# Nanobody mutants against a phosphotransferase IIB subunit

The target is the phosphotransferase system lactose/cellobiose-specific IIB subunit from Bacillota.

Target sequence: MKILIVCNAGMSTGIMQIKLQKCIESDGQKASVEAIPLTEIEQNLEGTDIILLGPQVRFAEDEIKRMTKNSIPVFSIDIQDFGLMRAENVWQQIKKELSKK

Starting nanobody binder, numbered sequentially: QLQLQESGPGLVKPSETLSLTCTVSGGSVSEKGYAWGWIRQPPGKGLEWIGHIDSGEDAFYNPSLENRVTISVDTSKNQFSLKLSSVTAADTAVYYCARIAAETIRGRLEFLYYRGQGTLVTVSS

Here is the predicted structure of the unmutated complex.
């Protein structure tokens, strides 16, 4: 599966990317976790299964859903989970979102 | 129509705190889908993003400034504010408050800034 993490950029996004990748692999799943700036989202939509927003750009969530015509699940990472690098919580929410339909 | 107006002292002494307020009319600081932020332009330099606060009242800052900056919102007055501590001459700039939104234009997601007119803050003895 392909997961996009979208935010302004920053080192904390890269740490979340690495931790989430490891968490998914430990759960026996194969995934590609990519971190990109918000302004590059349209170039990375092909093959994407879910989009996660960093808290800094969560104000853009509804516009991203509109841009993708709700064809890709989108959620904003909880600010506590992002700040404390709680990749397992993020992975559990990904599984919850992907199980809807 | 949305209007943003910066207010605050135009002169601040070194080591003191720069304090600005943005008064919003024709819109609400509580409206979902927007962020409310501060940007500045030092003389002869480009624009620098300072930080923003969203409708959930969580603030996010430029890492180069984050230990000196506080952005807060007062929903009852429809205002948001900037405090920048321990200023030096390097903090002399035109300061703008802004509403920040994301919009899709021709399939590209862009940030749109609706700025106030700006206010010059000079840091000097």
């Amino acid at each position: 599966m392909k997961i996009l993490i979208v935010c302004n950029a920053g080192m904390s996004t890269g740490i979340m990317q690495i931790k989430l990748q490891k968490c998914i692999e430990s759960d026996g799943q194969k995934a590609s976790v990519e971190a990109i700036p918000l302004t590059e989202i349209e170039q990375n939509l092909e093959g994407t299964d879910i989009i996660l927003l960093g808290p800094q750009v969560r104000f853009a969530e509804d516009e991203i859903k509109r841009m993708t015509k709700n064809s890709i699940p989108v959620f904003s990472i909880d600010i506590q989970d992002f700040g404390l690098m709680r990749a397992e919580n993020v992975w559990q929410q990904i599984k919850k979102e992907l199980s809807k339909k | 129509q949305l209007q943003l107006q910066e207010s605050g002292p135009g002169l601040v002494k070194p080591s003191e705190t720069l304090s600005l307020t943005c008064t919003v009319s024709g819109g609400s600081v509580s409206e979902k889908g927007y962020a409310w932020g501060w940007i500045r332009q030092p003389p002869g330099k480009g624009l620098e993003w300072i930080g923003h606060i969203d409708s959930g009242e969580d603030a996010f800052y430029n890492p180069s400034l984050e230990n000196r900056v506080t952005i807060s919102v007062d929903t009852s007055k429809n205002q948001f504010s900037l405090k920048l501590s321990s200023v030096t001459a390097a903090d002399t700039a035109v300061y703008y408050c802004a509403r920040i939104a994301a919009e899709t234009i021709r399939g590209r997601l862009e940030f749109l800034y609706y700025r106030g007119q700006g206010t010059l803050v000079t840091v000097s003895s």

However plausible they look, all structures and binding effects here are computed, not measured.

## Mutant 1

In the starting template, binder A102 in CDR3 rests against target A60 and E63. Would you expect A to K at position 102 to push affinity up or down?

Prediction: Down, sharply. No reliable binding pose emerges. Lysine is probably too long to fit against this target helix.

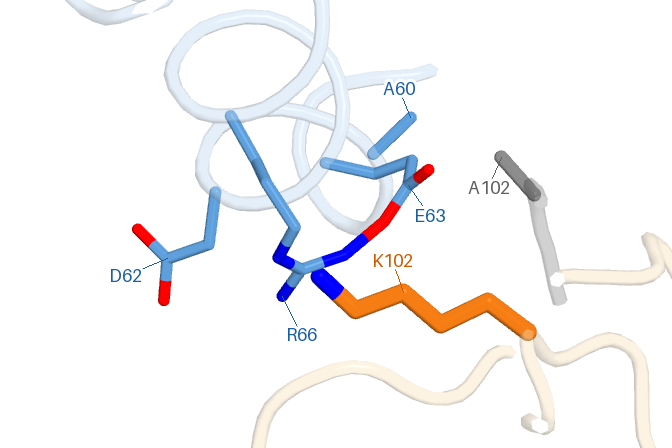
A to K at position 102, overlaid on the template's pose, with the old side chain gray, the new orange, and target A60, D62, E63 and R66 blue. Dashes in these pictures mark polar contacts in a single prediction; only those that persist from model to model count as bonds in the text.

## Mutant 2

Binder A35 in CDR1 sits against target F59, which binder Y34 and A101 only graze. True or false: Y to Q at position 34, A to V at 35 and A to F at 101 together strengthen predicted binding.

Prediction: False; binding weakens. Binder V35 and F101 meet target F59 much as before, but Q34 makes no lasting contact. Binder L109 gains target E63 and I64, while binder K32 loses its salt bridge to target D62. No single mutation can be blamed.

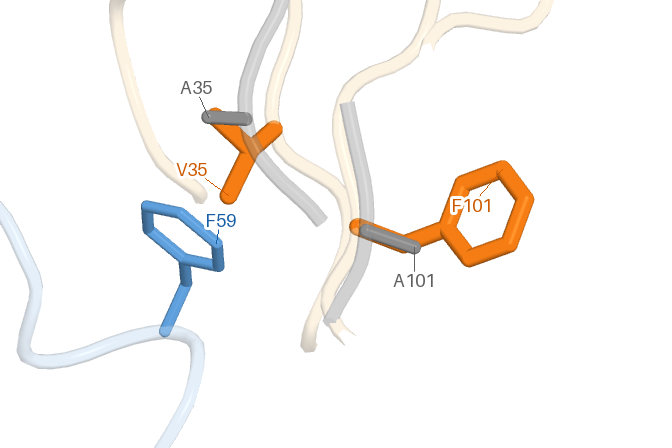
A to V at position 35 and A to F at 101, beside target F59.

## Mutant 3

Binder A35 touches target F59. Is modelled binding gained or reduced with A to F at position 35?

Prediction: Greatly reduced. The binder finds no convincing pose, suggesting too little room here for an aromatic ring.

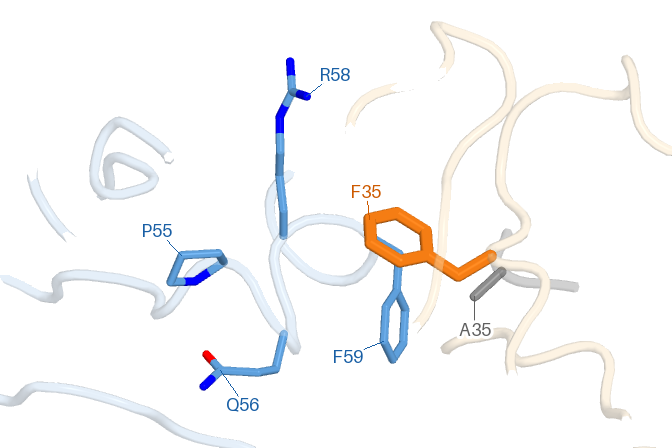
A to F at position 35, near target P55, Q56, R58 and F59.

## Mutant 4

Binder F60 in CDR2 lies against target P55, Q56 and I79, and binder T104 hydrogen-bonds to target E63. How does F to S at position 60 with T to A at 104 compare with the template?

Prediction: It probably falls far short. No dependable pose forms. Losing the ring's packing, the threonine's hydroxyl or both could be responsible.

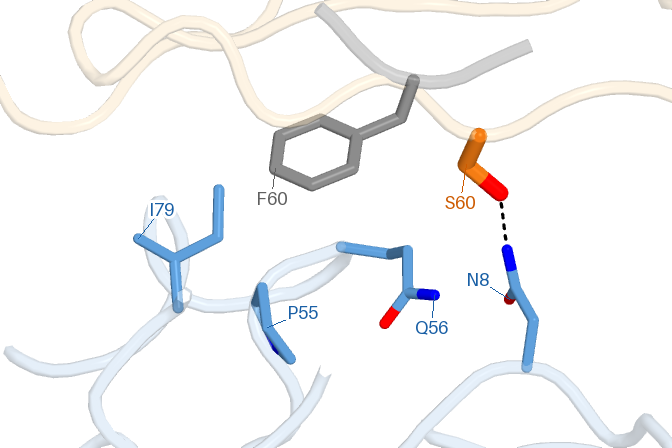
F to S at position 60, near target N8, P55, Q56 and I79.

## Mutant 5

Binder F60 covers target P55, Q56 and I79. In your view, does F to N at position 60 alone move predicted affinity up or down?

Prediction: Far down. The pose is again uncertain. A small polar amide apparently cannot replace a ring against proline and isoleucine.

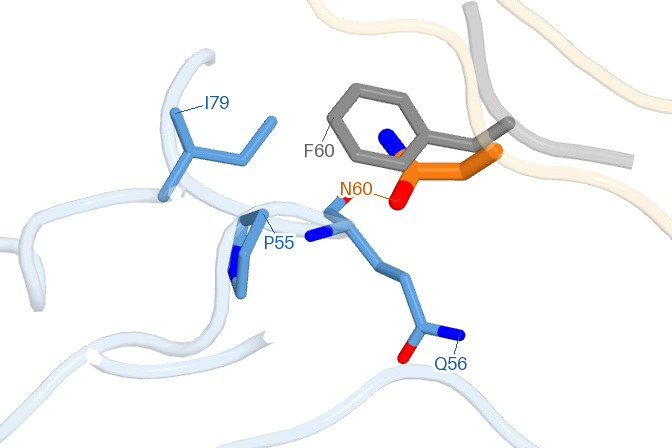
F to N at position 60, beside target P55, Q56 and I79.

## Mutant 6

Binder H52 hydrogen-bonds to the backbone of target Q56, while binder D54 and R108 form salt bridges with target R58 and E42, respectively. True or false: H to Q at position 52, D to V at 54 and R to K at 108 strengthen computed binding.

Prediction: False; binding gets weaker. There is no trustworthy pose to inspect. Removing an acid beside target R58 may hurt, but that mutation is not tested alone.

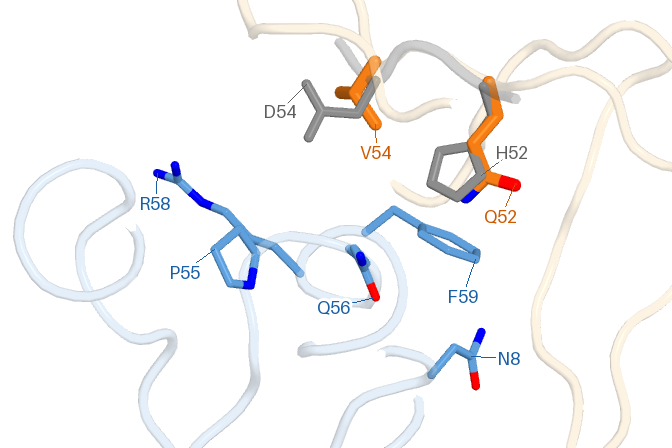
H to Q at position 52 and D to V at 54, near target Q56, R58 and F59.

## Mutant 7

Binder D58 touches target I79 and forms a salt bridge with target R58. Is predicted binding gained or reduced with D to T at position 58?

Prediction: Reduced. Threonine still reaches target I79 but offers target R58 a neutral hydrogen bond, probably a poor substitute for paired charges.

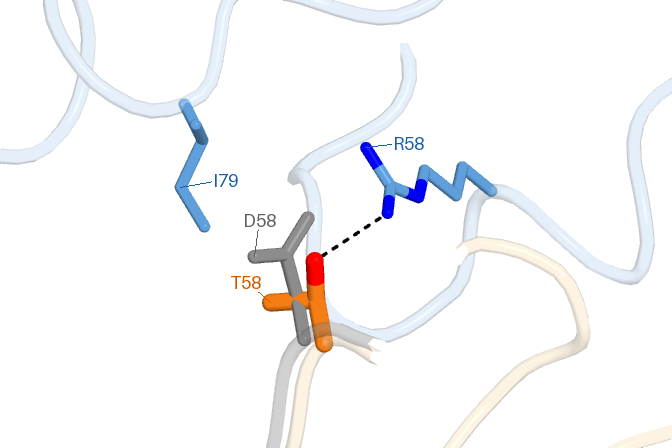
D to T at position 58, beside target R58 and I79.

## Mutant 8

Binder L109 in CDR3 nestles among target L38, I41 and M67. How does L to I at position 109 compare with the template?

Prediction: It probably outperforms the template, and replaces it. Isoleucine keeps those contacts and adds target I64, although binder K32 loses its bridge to target D62. Branching nearer the backbone may suit this hydrophobic patch.

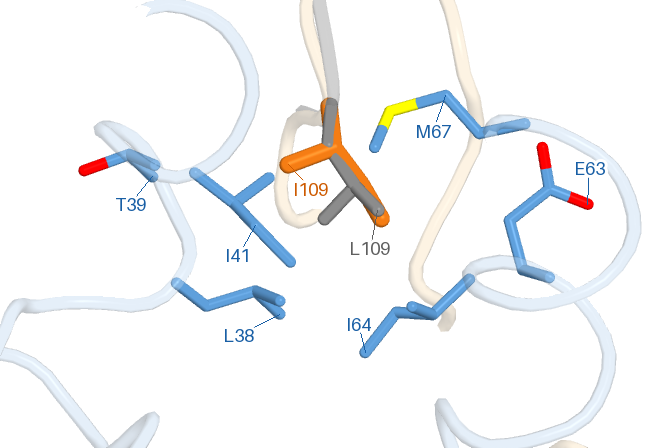
L to I at position 109, among target L38, I41, I64 and M67.

## Mutant 9

Binder G56 and E103 only brush target R58 and E63, respectively. Would you expect G to R at position 56 with E to R at 103 to send affinity up or down?

Prediction: Up, and both mutations join the template. Binder R56 leans on target R58, binder R103 approaches target R66, and binder K32 regains its bridge to target D62. That bridge may help, but both new arginines face like charges, so the contacts explain the gain poorly.

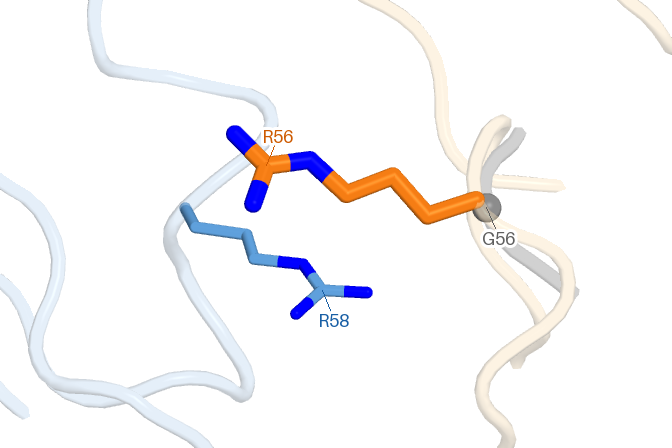
G to R at position 56, beside target R58.

## Mutant 10

Binder I100 in CDR3 presses against target F59. True or false: I to V at position 100 strengthens modelled binding.

Prediction: False; binding is essentially unchanged, and the template stays. Valine still meets target F59, so the extra methyl group seems dispensable. Binder R103 moves away from target R66.

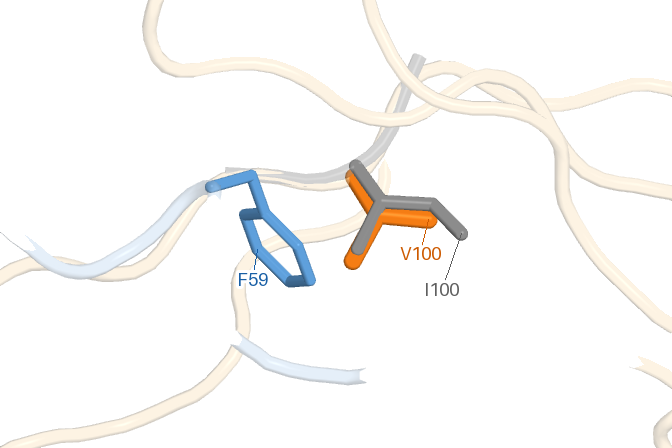
I to V at position 100, beside target F59.

## Mutant 11

Binder T104 hydrogen-bonds to target E63 through backbone and side chain, and binder I109 occupies the hydrophobic patch. Is computed binding gained or reduced with T to L at position 104 and I to L at 109?

Prediction: Neither; it is about the same, so the template stands. Binder L104 keeps the backbone bond and touches target M67. Binder L109 trades target I41 for E63, and binder A102 reaches target L38. New packing may offset the losses.

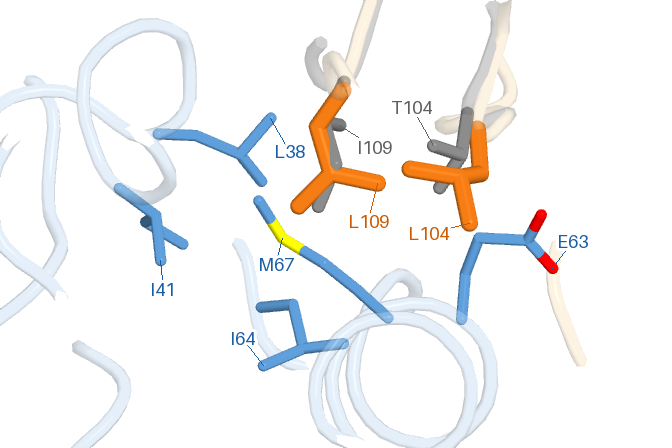
T to L at position 104 and I to L at 109, near target L38, I41, E63, I64 and M67.

## Mutant 12

Binder A35 contacts target F59, binder G107 skims target E42 and M67, and binder I109 sits in the hydrophobic patch. How do A to I at position 35, G to F at 107 and I to Y at 109 fare against the template?

Prediction: Together they probably do far worse. No credible pose appears. Every mutation adds bulk, so crowding is plausible, though its source is unclear.

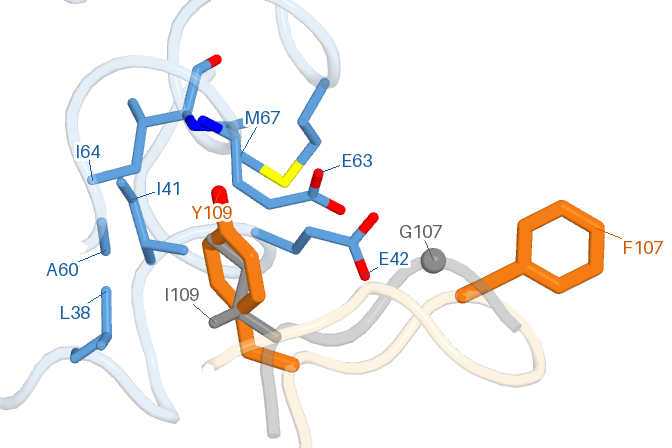
G to F at position 107 and I to Y at 109, near target L38, I41, E42 and M67.

## Mutant 13

Binder D58 pairs with target R58 and touches target I79. Do you think D to G at position 58 pushes predicted affinity up or down?

Prediction: Down. Glycine holds no stable contact with the target. As with threonine, the missing negative charge probably matters.

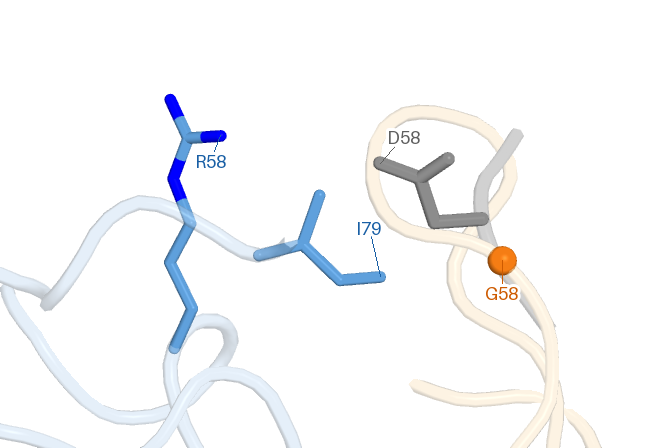
D to G at position 58, beside target R58 and I79.

## Mutant 14

Binder I100 meets target F59, binder G107 grazes target E42 and M67, and binder R108 bridges to target E42. True or false: I to T at position 100, G to S at 107 and R to K at 108 strengthen predicted binding.

Prediction: False; binding is much weaker. Binder T100 retains target F59, while binder S107 brushes target E42 and binder K108 meets it through packing and a backbone hydrogen bond, without a salt bridge. The pose shifts, and binder K32 and H52 lose their bonds to target D62 and Q56. This wider disruption may explain the drop.

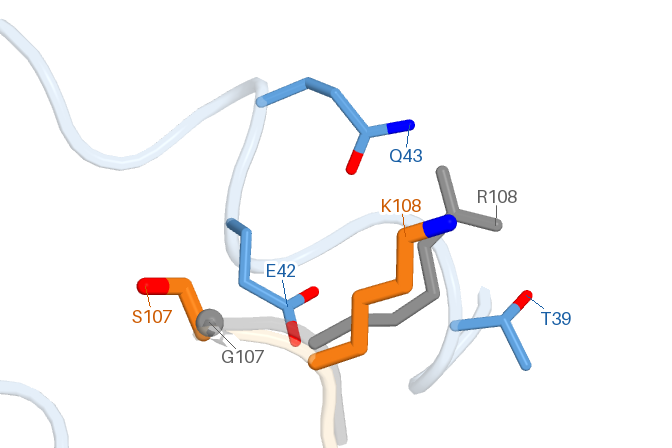
G to S at position 107 and R to K at 108, near target T39, E42 and Q43.

## Mutant 15

Binder F60 rests on target P55, Q56 and I79, and binder R108 pairs with target E42. Is modelled binding gained or reduced with F to H at position 60 and R to N at 108?

Prediction: Reduced. Histidine keeps the ring's contacts and hydrogen-bonds to the backbone of target P55, but asparagine scarcely reaches target E42. Binder D58 also loses packing against target R58. The more polar ring or the lost salt bridge could be responsible.

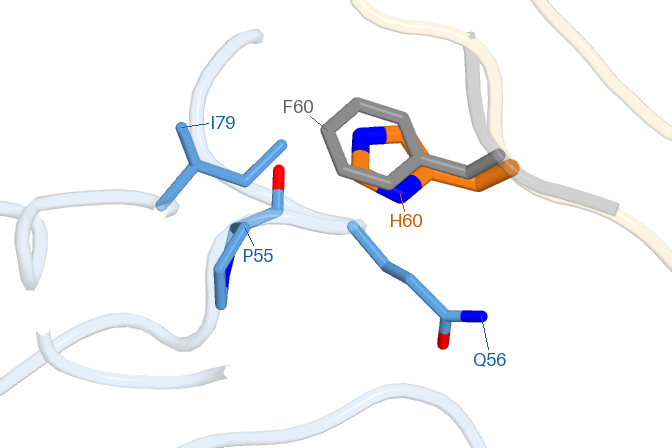
F to H at position 60, beside target P55, Q56 and I79.

## Mutant 16

Binder R56 lies against target R58, binder I109 against target L38, I41, I64 and M67, and binder F111 against target L38 and F59. How do R to E at position 56, I to M at 109 and F to L at 111 compare with the template?

Prediction: Together they probably outperform it, and all are kept. Binder E56 forms a salt bridge with target R58. Binder M109 trades target M67 for E63 and adds a backbone hydrogen bond to target E42, while binder L111 touches target T39 and F59. Turning repulsion into attraction plausibly helps, though no mutation is isolated.

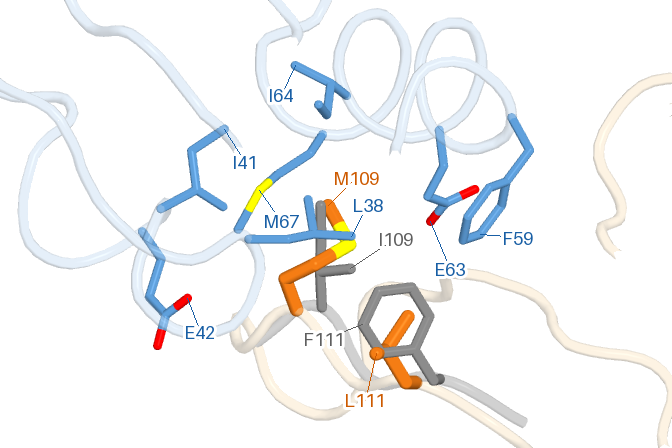
I to M at position 109 and F to L at 111, among target L38, I41, E42, F59 and I64.

## Mutant 17

Binder D58 bridges to target R58, binder F60 covers target P55, Q56 and I79, and binder T104 contacts target E63 and M67. Would you expect D to W at position 58, F to Y at 60 and T to N at 104 to push affinity up or down?

Prediction: Down, steeply. Tryptophan touches target R58 and I79 without a salt bridge. Tyrosine hydrogen-bonds to the backbone of target P55 but leaves I79, and asparagine keeps only the backbone bond to target E63. Binder M109 also loses target I41 and E42. These losses probably add up.

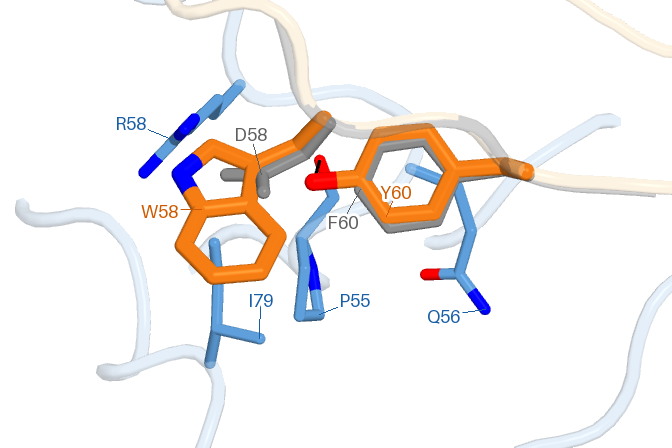
D to W at position 58 and F to Y at 60, near target P55, Q56, R58 and I79.

## What the predictions favor

Mutant 16 is the best design, with far better predicted binding than the start. It carries G to E at position 56, E to R at 103, L to M at 109 and F to L at 111.

Final sequence: QLQLQESGPGLVKPSETLSLTCTVSGGSVSEKGYAWGWIRQPPGKGLEWIGHIDSEEDAFYNPSLENRVTISVDTSKNQFSLKLSSVTAADTAVYYCARIAARTIRGRMELLYYRGQGTLVTVSS

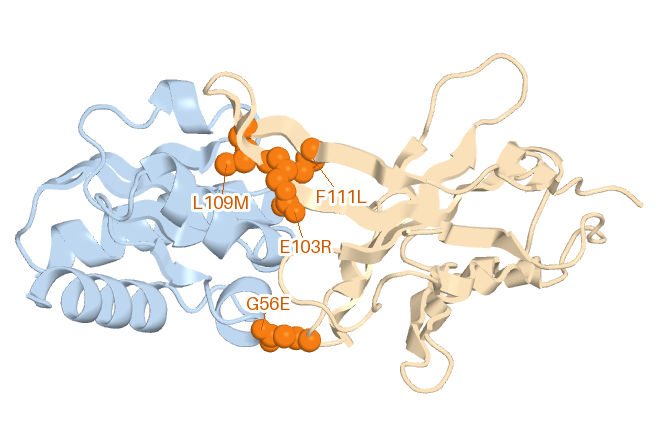
The final complex, with the target pale blue, the binder pale orange and side chains that differ from the start as orange spheres.

The predictions favor acids at binder positions 54, 56 and 58 around target R58, with the clearest evidence for position 58. They favor phenylalanine at binder position 60 against target P55, Q56 and I79, and isoleucine or methionine at 109 against target L38, I41 and I64.

Target F59 suits nonpolar binder neighbors: alanine at 35, isoleucine or valine at 100, and leucine or phenylalanine at 111. Binder K32, H52 and T104 supply polar bonds to target D62, Q56 and E63, and binder R108 rests against target E42, though none is tested alone.

For predicted affinity, avoid bulky side chains at binder positions 35 and 102, small polar ones at 60, and loss of the negative charge at 58.